Client: The target is a Fido domain-containing protein from Lactiplantibacillus fabifermentans: MTVYLDAVQLQAMNKQLLAGTGERSFVRNSAGLDSIENLPKQRFFGTEAYPSLPAKLGITYIKLINLHCFEDANKRTAALALAMLADLNGWVLTYSNEELADLTIKVAALNDAQLDYDALYLAIENHLQPR

The starting design is an 88-residue minibinder: DDDEELGSVEADGFRLTLYRDVEAPDFLIVRATLADDPDGEPVVTLAGFNTPAPGRLPFYLVDQAPSVSDDDLDRIRELAEELADEVR

Folding the sequences together gives this model.
């Protein structure tokens, strides 16, 4: 059974990322954050929109980067959430810190029309190892 | 509002303190400070989920000061895993 992140857990990640900076965590778009919580669970006519774990991981990660639900640290929150959501499901994300930072910057630089979602899901899949 | 402190350890020039997030109680945080400046700013922050699975809890990097080497980070991660196992 797939384990998912909820909005409270995502907020906690953003809070902890900002704690060392002295900045307060602030949710600018709570509806967007609720949408991200539900997005990897989405079904159309009984069929999962994101049927694989890499697709569930990827769509959560992409939307955390691009919906800007937090006032600050959206990219860092997305990177941390990707690693931790993989872990909750029994997988280790094997990107180095530098590789994950670079990937996050690349995703943030592309709009939805430019982003190759299937290529991203495959890249994530190739960087998962069983825990 | 304040995260719950679960325990601490001092080793290899660092003091590590383990916390549980007050809002997300399965979310664990480790903050490492310099042992000779334990009230100073954390030089490493790690996060992990407290799951019932056997074995060590993996911790993921939240923040690392530029002064901390990758070797020190690896050591801090090992200490964090040990600290979490002792408290569980």
């Amino acid at each position: 059974m797939t384990v998912y992140l909820d909005a409270v857990q995502l907020q906690a990640m953003n809070k902890q990322l900002l704690a060392g900076t002295g900045e307060r965590s602030f949710v600018r778009n709570s509806a967007g954050l609720d949408s991200i919580e539900n997005l990897p669970k989405q079904r159309f006519f009984g069929t999962e929109a994101y049927p694989s774990l890499p697709a569930k991981l990827g769509i959560t990660y992409i939307k955390l980067i691009n919906l800007h639900c937090f006032e600050d640290a959206n990219k860092r929150t997305a990177a941390l959430a990707l690693a931790m959501l993989a872990d909750l499901n029994g997988w280790v994300l094997t990107y180095s810190n530098e590789e994950l930072a670079d990937l996050t910057i690349k995703v943030a630089a592309l709009n939805d029309a430019q982003l190759d979602y299937d290529a991203l899901y495959l890249a994530i899949e190739n960087h998962l190892q069983p825990r | 509002d304040d995260d719950e402190e679960l325990g601490s350890v001092e080793a290899d020039g660092f003091r590590l303190t383990l916390y549980r997030d007050v809002e997300a109680p399965d979310f664990l945080i480790v903050r490492a400070t310099l042992a000779d400046d334990p009230d100073g700013e954390p030089v490493v922050t790690l996060a992990g989920f407290n799951t019932p699975a056997p074995g060590r809890l993996p911790f993921y990097l939240v923040d690392q000061a530029p002064s901390v080497s990758d070797d020190d980070l690896d050591r801090i991660r090992e200490l964090a895993e040990e600290l979490a196992d002792e408290v569980r």

What does the site look like?

Consultant: All structures and outcomes here are computed predictions, not laboratory measurements. The site is mostly helical, with a hydrophobic patch formed by target L5, A12, M13, L17, L80, A83, M84 and L88. The binder covers it with strand residues F27, A47, F49, Y60 and V62. Around the patch lie target Q9, K15, Q16, D87 and R131, which offer polar and charged partners.

Client: How does the mutant D26G+F27Y compare with the start?

Consultant: It is strongly disfavored by the calculation. In the start, binder loop residue D26 hydrogen-bonds to target Q9, and F27, on strand 3, nestles among target A12, M13, Q16 and M84. The mutant cannot be placed reliably. Losing the hydrogen bond or burying a hydroxyl could each be responsible.

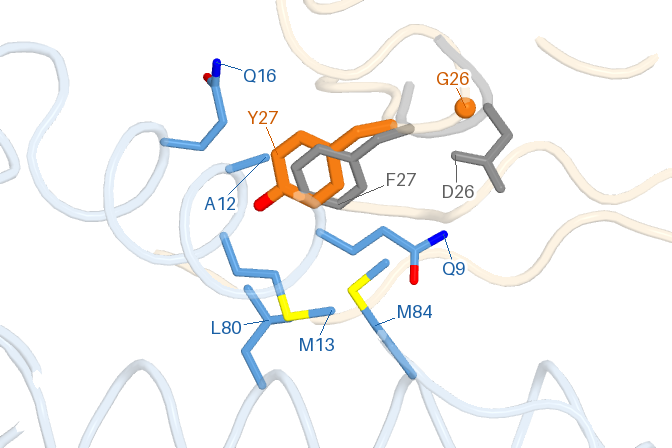
D26G+F27Y near target Q9, A12, M13, Q16 and M84, with old side chains gray, new ones orange and target residues blue. These views use one predicted model apiece and draw its polar contacts as dashes; the text counts only contacts that most of the models share.

Client: What about T33V+E81R, on strand 3 and the helix?

Consultant: It is predicted to weaken binding. Neither position makes lasting contact with the target before or after, so the contacts do not explain this result.

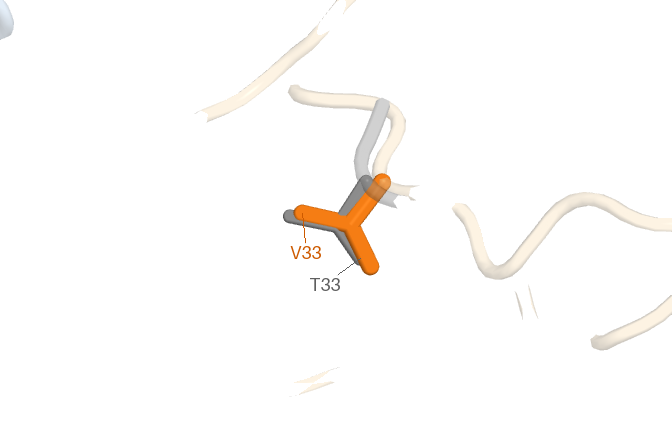
T33V, with no target residue near enough to draw.

Client: And F49L+S69D, on strand 4 and a loop?

Consultant: That mutant is less likely to bind, by the model. Binder F49 spans target L5, Q9, M13, M84 and L88. Leucine no longer reaches L5 or M13, and binder A47 loses its hold on target M84. Position 69 stays off the interface, so the likelier cause is a smaller side chain underfilling the patch.

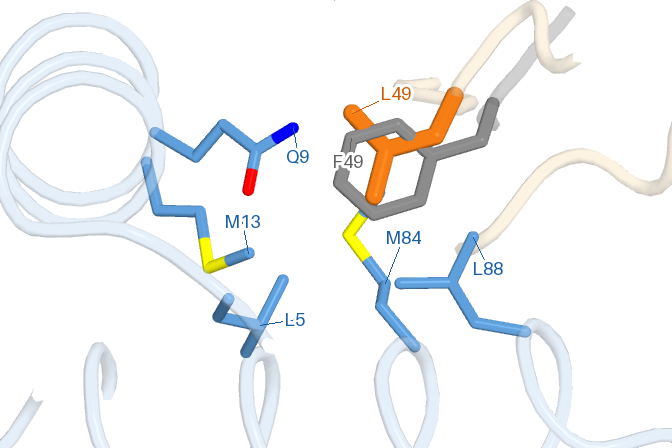
F49L with target L5, Q9, M13, M84 and L88.

Client: What does G48A+D63H do, on strands 4 and 5?

Consultant: It is predicted to strengthen binding and replaces the start as the running best. Binder residue 48 only grazes target M84 either way, and 63 has no stable partner, so the contacts offer no explanation. Alanine may steady the strand better than glycine, but neither substitution can be credited alone.

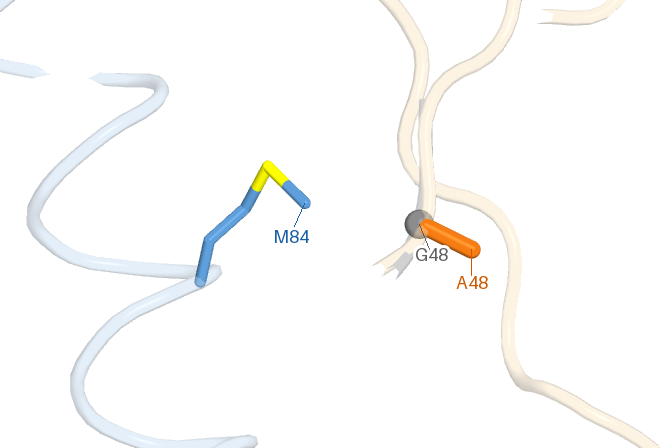
G48A beside target M84.

Client: Building on that, how does A24T+A48L fare, in a loop and strand 4?

Consultant: The calculation disfavors it heavily. Binder residue 24 still rests against target Q9, 48 still skims target M84, and binder L57 gains contact with target R131. Nothing there accounts for so large a drop.

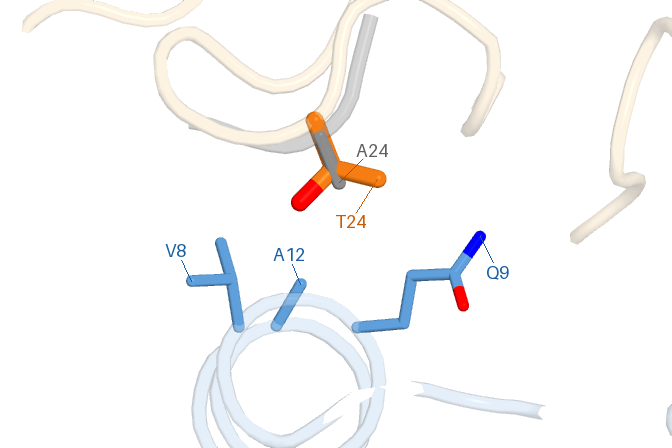
A24T with target V8, Q9 and A12.

Client: What happens with A47K+L61Y, on strands 4 and 5?

Consultant: Binding is predicted to diminish sharply, and no trustworthy complex emerges. Binder A47 sits against target M84, while L61 only brushes target L80 and N97. A long, charged lysine probably suits that hydrophobic spot poorly, though the tyrosine may contribute.

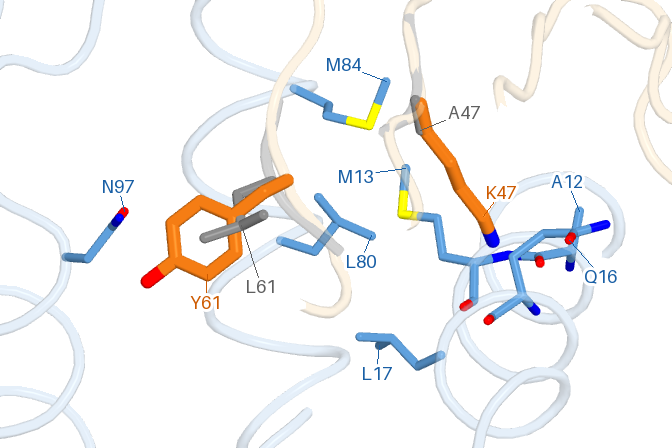
A47K+L61Y laid onto the earlier design's pose, with target residues including M13, L80, M84 and N97.

Client: And A24L+V62N, in a loop and strand 5?

Consultant: It is far less likely to bind, by the model. In the running best, binder A24 meets target Q9 and V62 meets target L17. The mutant's placement is uncertain. Polar asparagine is plausibly a poor partner for that leucine, but the change at 24 could matter too.

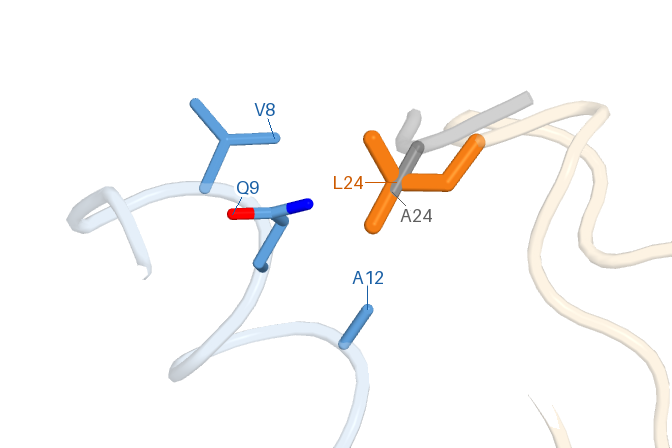
A24L with target V8, Q9 and A12.

Client: What about the loop substitutions A24P+A53S?

Consultant: They are predicted to weaken binding greatly. Beforehand, binder A24 touches target Q9 and A53 lies just within reach of target R131; afterward, there is no dependable arrangement to inspect. Proline restricts the backbone and removes its amide hydrogen, which might distort the loop.

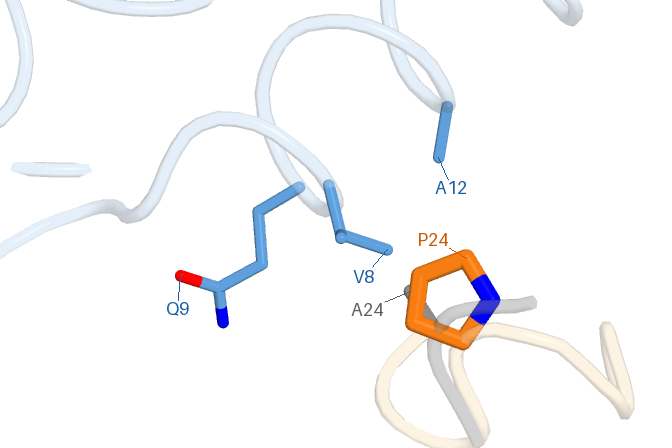
A24P with target V8, Q9 and A12.

Client: How does A47G+A48L do, at neighboring positions on strand 4?

Consultant: It is disfavored by the calculation. Without its methyl group, binder residue 47 retains only a glancing contact with target M84, and leucine at 48 makes no more contact than alanine. Lost packing or a looser strand could explain it, although A48L is also in an earlier disfavored mutant and may carry its own cost.

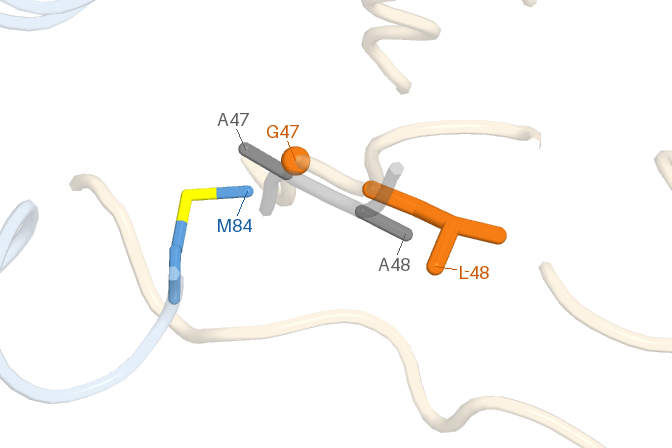
A47G+A48L beside target M84.

Client: And E23H+A24M, side by side in a loop?

Consultant: That pair is predicted to diminish binding greatly. Methionine keeps alanine's contact with target Q9 and adds target A12. Histidine grazes target V8, as glutamate does, and also K15. These contacts leave the loss unexplained: touching more of the target is no guarantee of improvement.

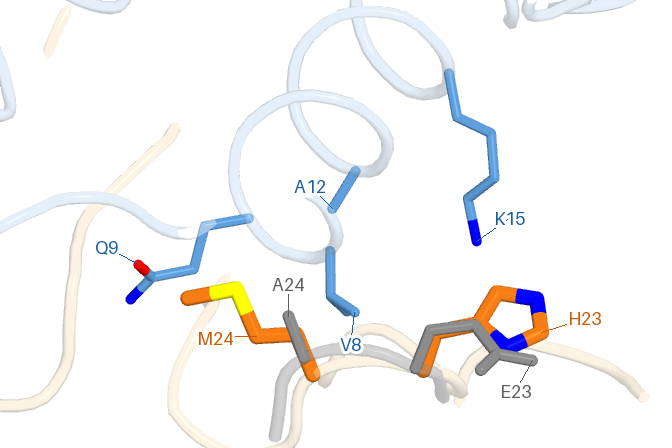
E23H+A24M with target V8, Q9, A12 and K15.

Client: What comes of V22G+Q64R, in a loop and strand 5?

Consultant: It is favored by the calculation, so both substitutions join G48A+D63H in the running best. Binder residue 22 only brushes target K15 before and after, and 64 has no persistent contact. Glycine might relax the loop, but the interface shows no clear cause.

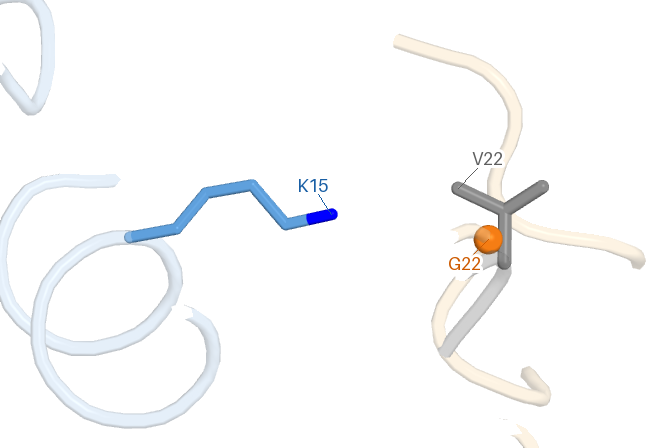
V22G beside target K15.

Client: What about A24V+A53D, both in loops?

Consultant: Predicted binding is essentially unchanged, and the running best stays. Valine extends contact from target Q9 to V8 and A12, aspartate turns a faint touch on target R131 into a salt bridge, and binder V62 reaches target L80. However, binder D26 loses its hydrogen bond to target Q9, so gains and losses may cancel.

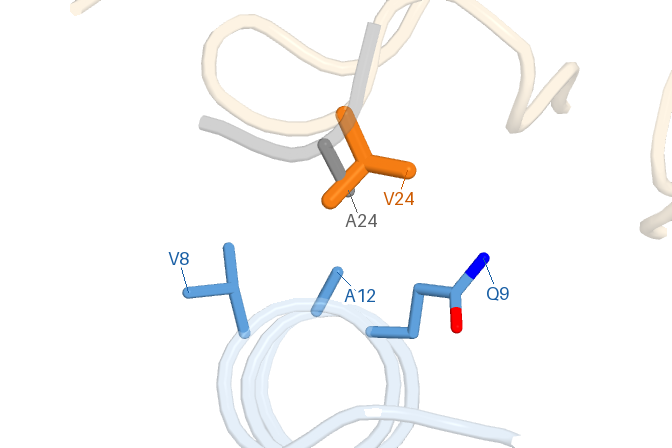
A24V with target V8, Q9 and A12.

Client: And D1Y+I29R, at the N-terminus and on strand 3?

Consultant: The calculation strongly disfavors it. Tyrosine gives up the salt bridge that binder D1 makes with target K15. Binder I29 leans on target Q16; arginine hydrogen-bonds to Q16 and the target's A12 backbone, but brings its positive charge against K15. Despite added contacts elsewhere, binder D3, D21 and R31 all lose hydrogen bonds to Q16. Repulsion and a disrupted polar network probably outweigh the gains.

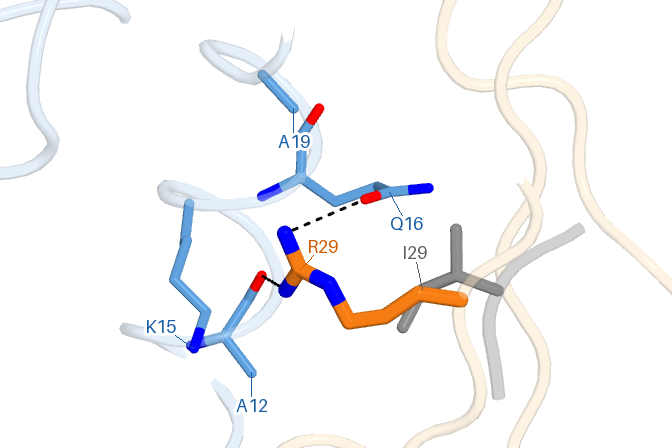
I29R with target A12, K15, Q16 and A19.

Client: How does D3Q+F49S fare, near the N-terminus and on strand 4?

Consultant: By the model, it is much less likely to bind. Serine abandons the whole patch that binder F49 covers and touches target D87 instead. Glutamine gives up D3's salt bridge to target K15 and hydrogen bond to target Q16, and binder D21 loses its bridge too. Hydrophobic and charged anchors go together, so either loss could dominate.

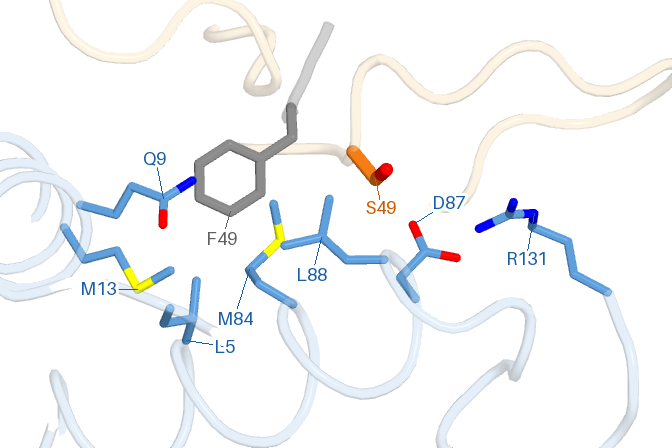
F49S with target residues including L5, M13, M84, D87 and L88.

Client: What of the loop pair D21Q+T51V?

Consultant: It is predicted to weaken binding severely, leaving no credible docked structure. Binder D21 forms a salt bridge with target K15 and a hydrogen bond with target Q16, whereas T51 hardly reaches target L88. Neutral glutamine cannot keep that bridge, making it the more obvious suspect.

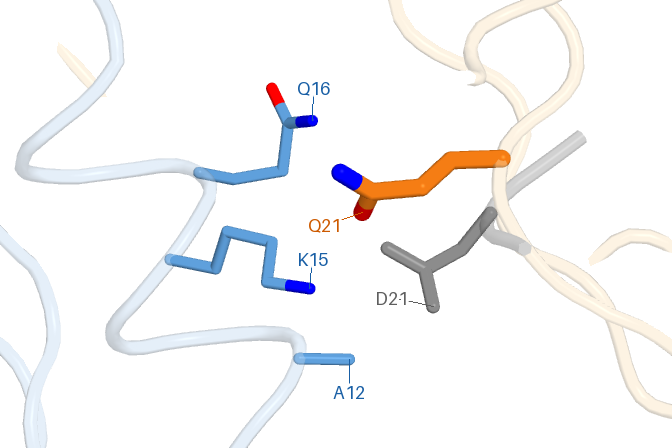
D21Q with target A12, K15 and Q16.

Client: And E23R+F27A, in a loop and strand 3?

Consultant: The calculation disfavors it by a wide margin and gives no reliable placement. Binder E23 only skims target V8, but F27 lies against target A12, M13, Q16 and M84. Removing the ring probably hollows out the interface, and reversing a charge near target K15 may add to the cost.

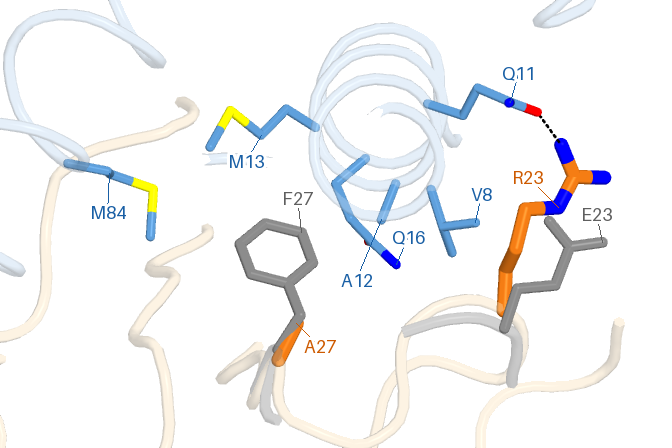
E23R+F27A with target residues including V8, A12, M13, Q16 and M84.

Client: What does R31Y+Y60R do, on strands 3 and 5?

Consultant: It is predicted to boost binding and becomes the running best. Tyrosine at 31 keeps the hydrogen bond to target Q16 and also lies against it. Arginine at 60 stays on target A83, leaves M84, and turns a hydrogen bond with target D87 into a salt bridge. Together these gains seem to outweigh the nearby positive charge of target R131 and the loss of hydrogen bonds from binder D3 and D21 to Q16.

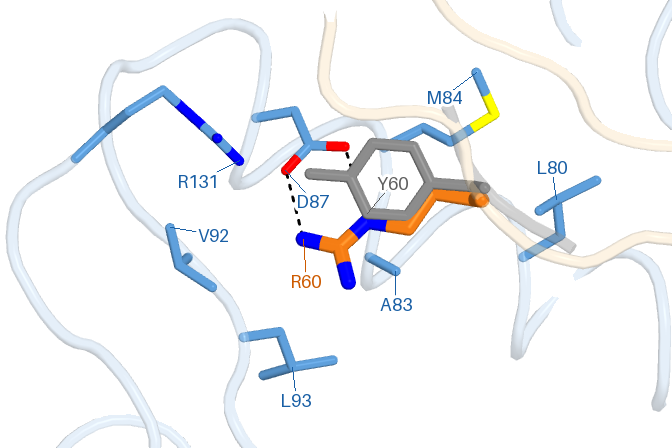
Y60R with target residues including A83, M84, D87 and R131.

Client: Which design is best overall?

Consultant: The one carrying V22G+R31Y+G48A+Y60R+D63H+Q64R, which the calculation strongly favors over the start, with a confidently predicted interface. Its sequence is: DDDEELGSVEADGFRLTLYRDGEAPDFLIVYATLADDPDGEPVVTLAAFNTPAPGRLPFRLVHRAPSVSDDDLDRIRELAEELADEVR

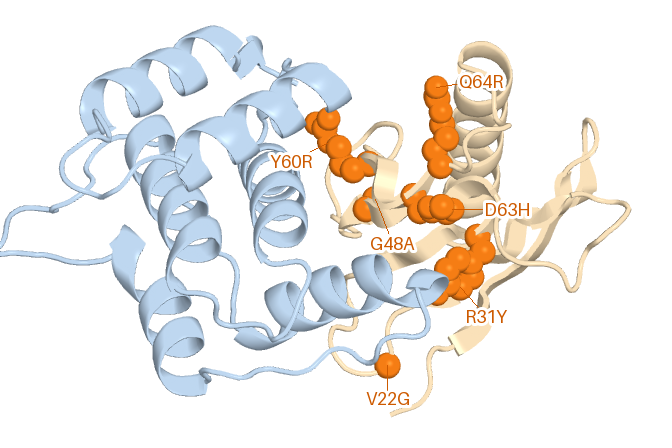
The whole final complex, with the target pale blue, the binder pale orange and side chains that differ from the start as orange spheres.

Client: So what does this target want from a binder?

Consultant: The predictions favor a sheet presenting phenylalanines at binder positions 27 and 49 to the patch around target M13 and M84, with a nonpolar residue at 62 for target L17 and alanine at 47. At the rim, they favor acidic binder residues at 3 and 21 for target K15, a hydrogen-bond partner at 26 for target Q9, and the combination of tyrosine at 31 for target Q16 and arginine at 60 for target D87.

They argue against shrinking either phenylalanine, placing lysine at 47 or leucine at 48, and removing negative charge or adding positive charge near target K15. Alanine is the safest choice at binder position 24, although valine is tolerated alongside A53D. Because the substitutions come in pairs, each of these preferences is an inference, and the predicted gains from G48A+D63H and V22G+Q64R suggest that positions with little or no target contact deserve attention too.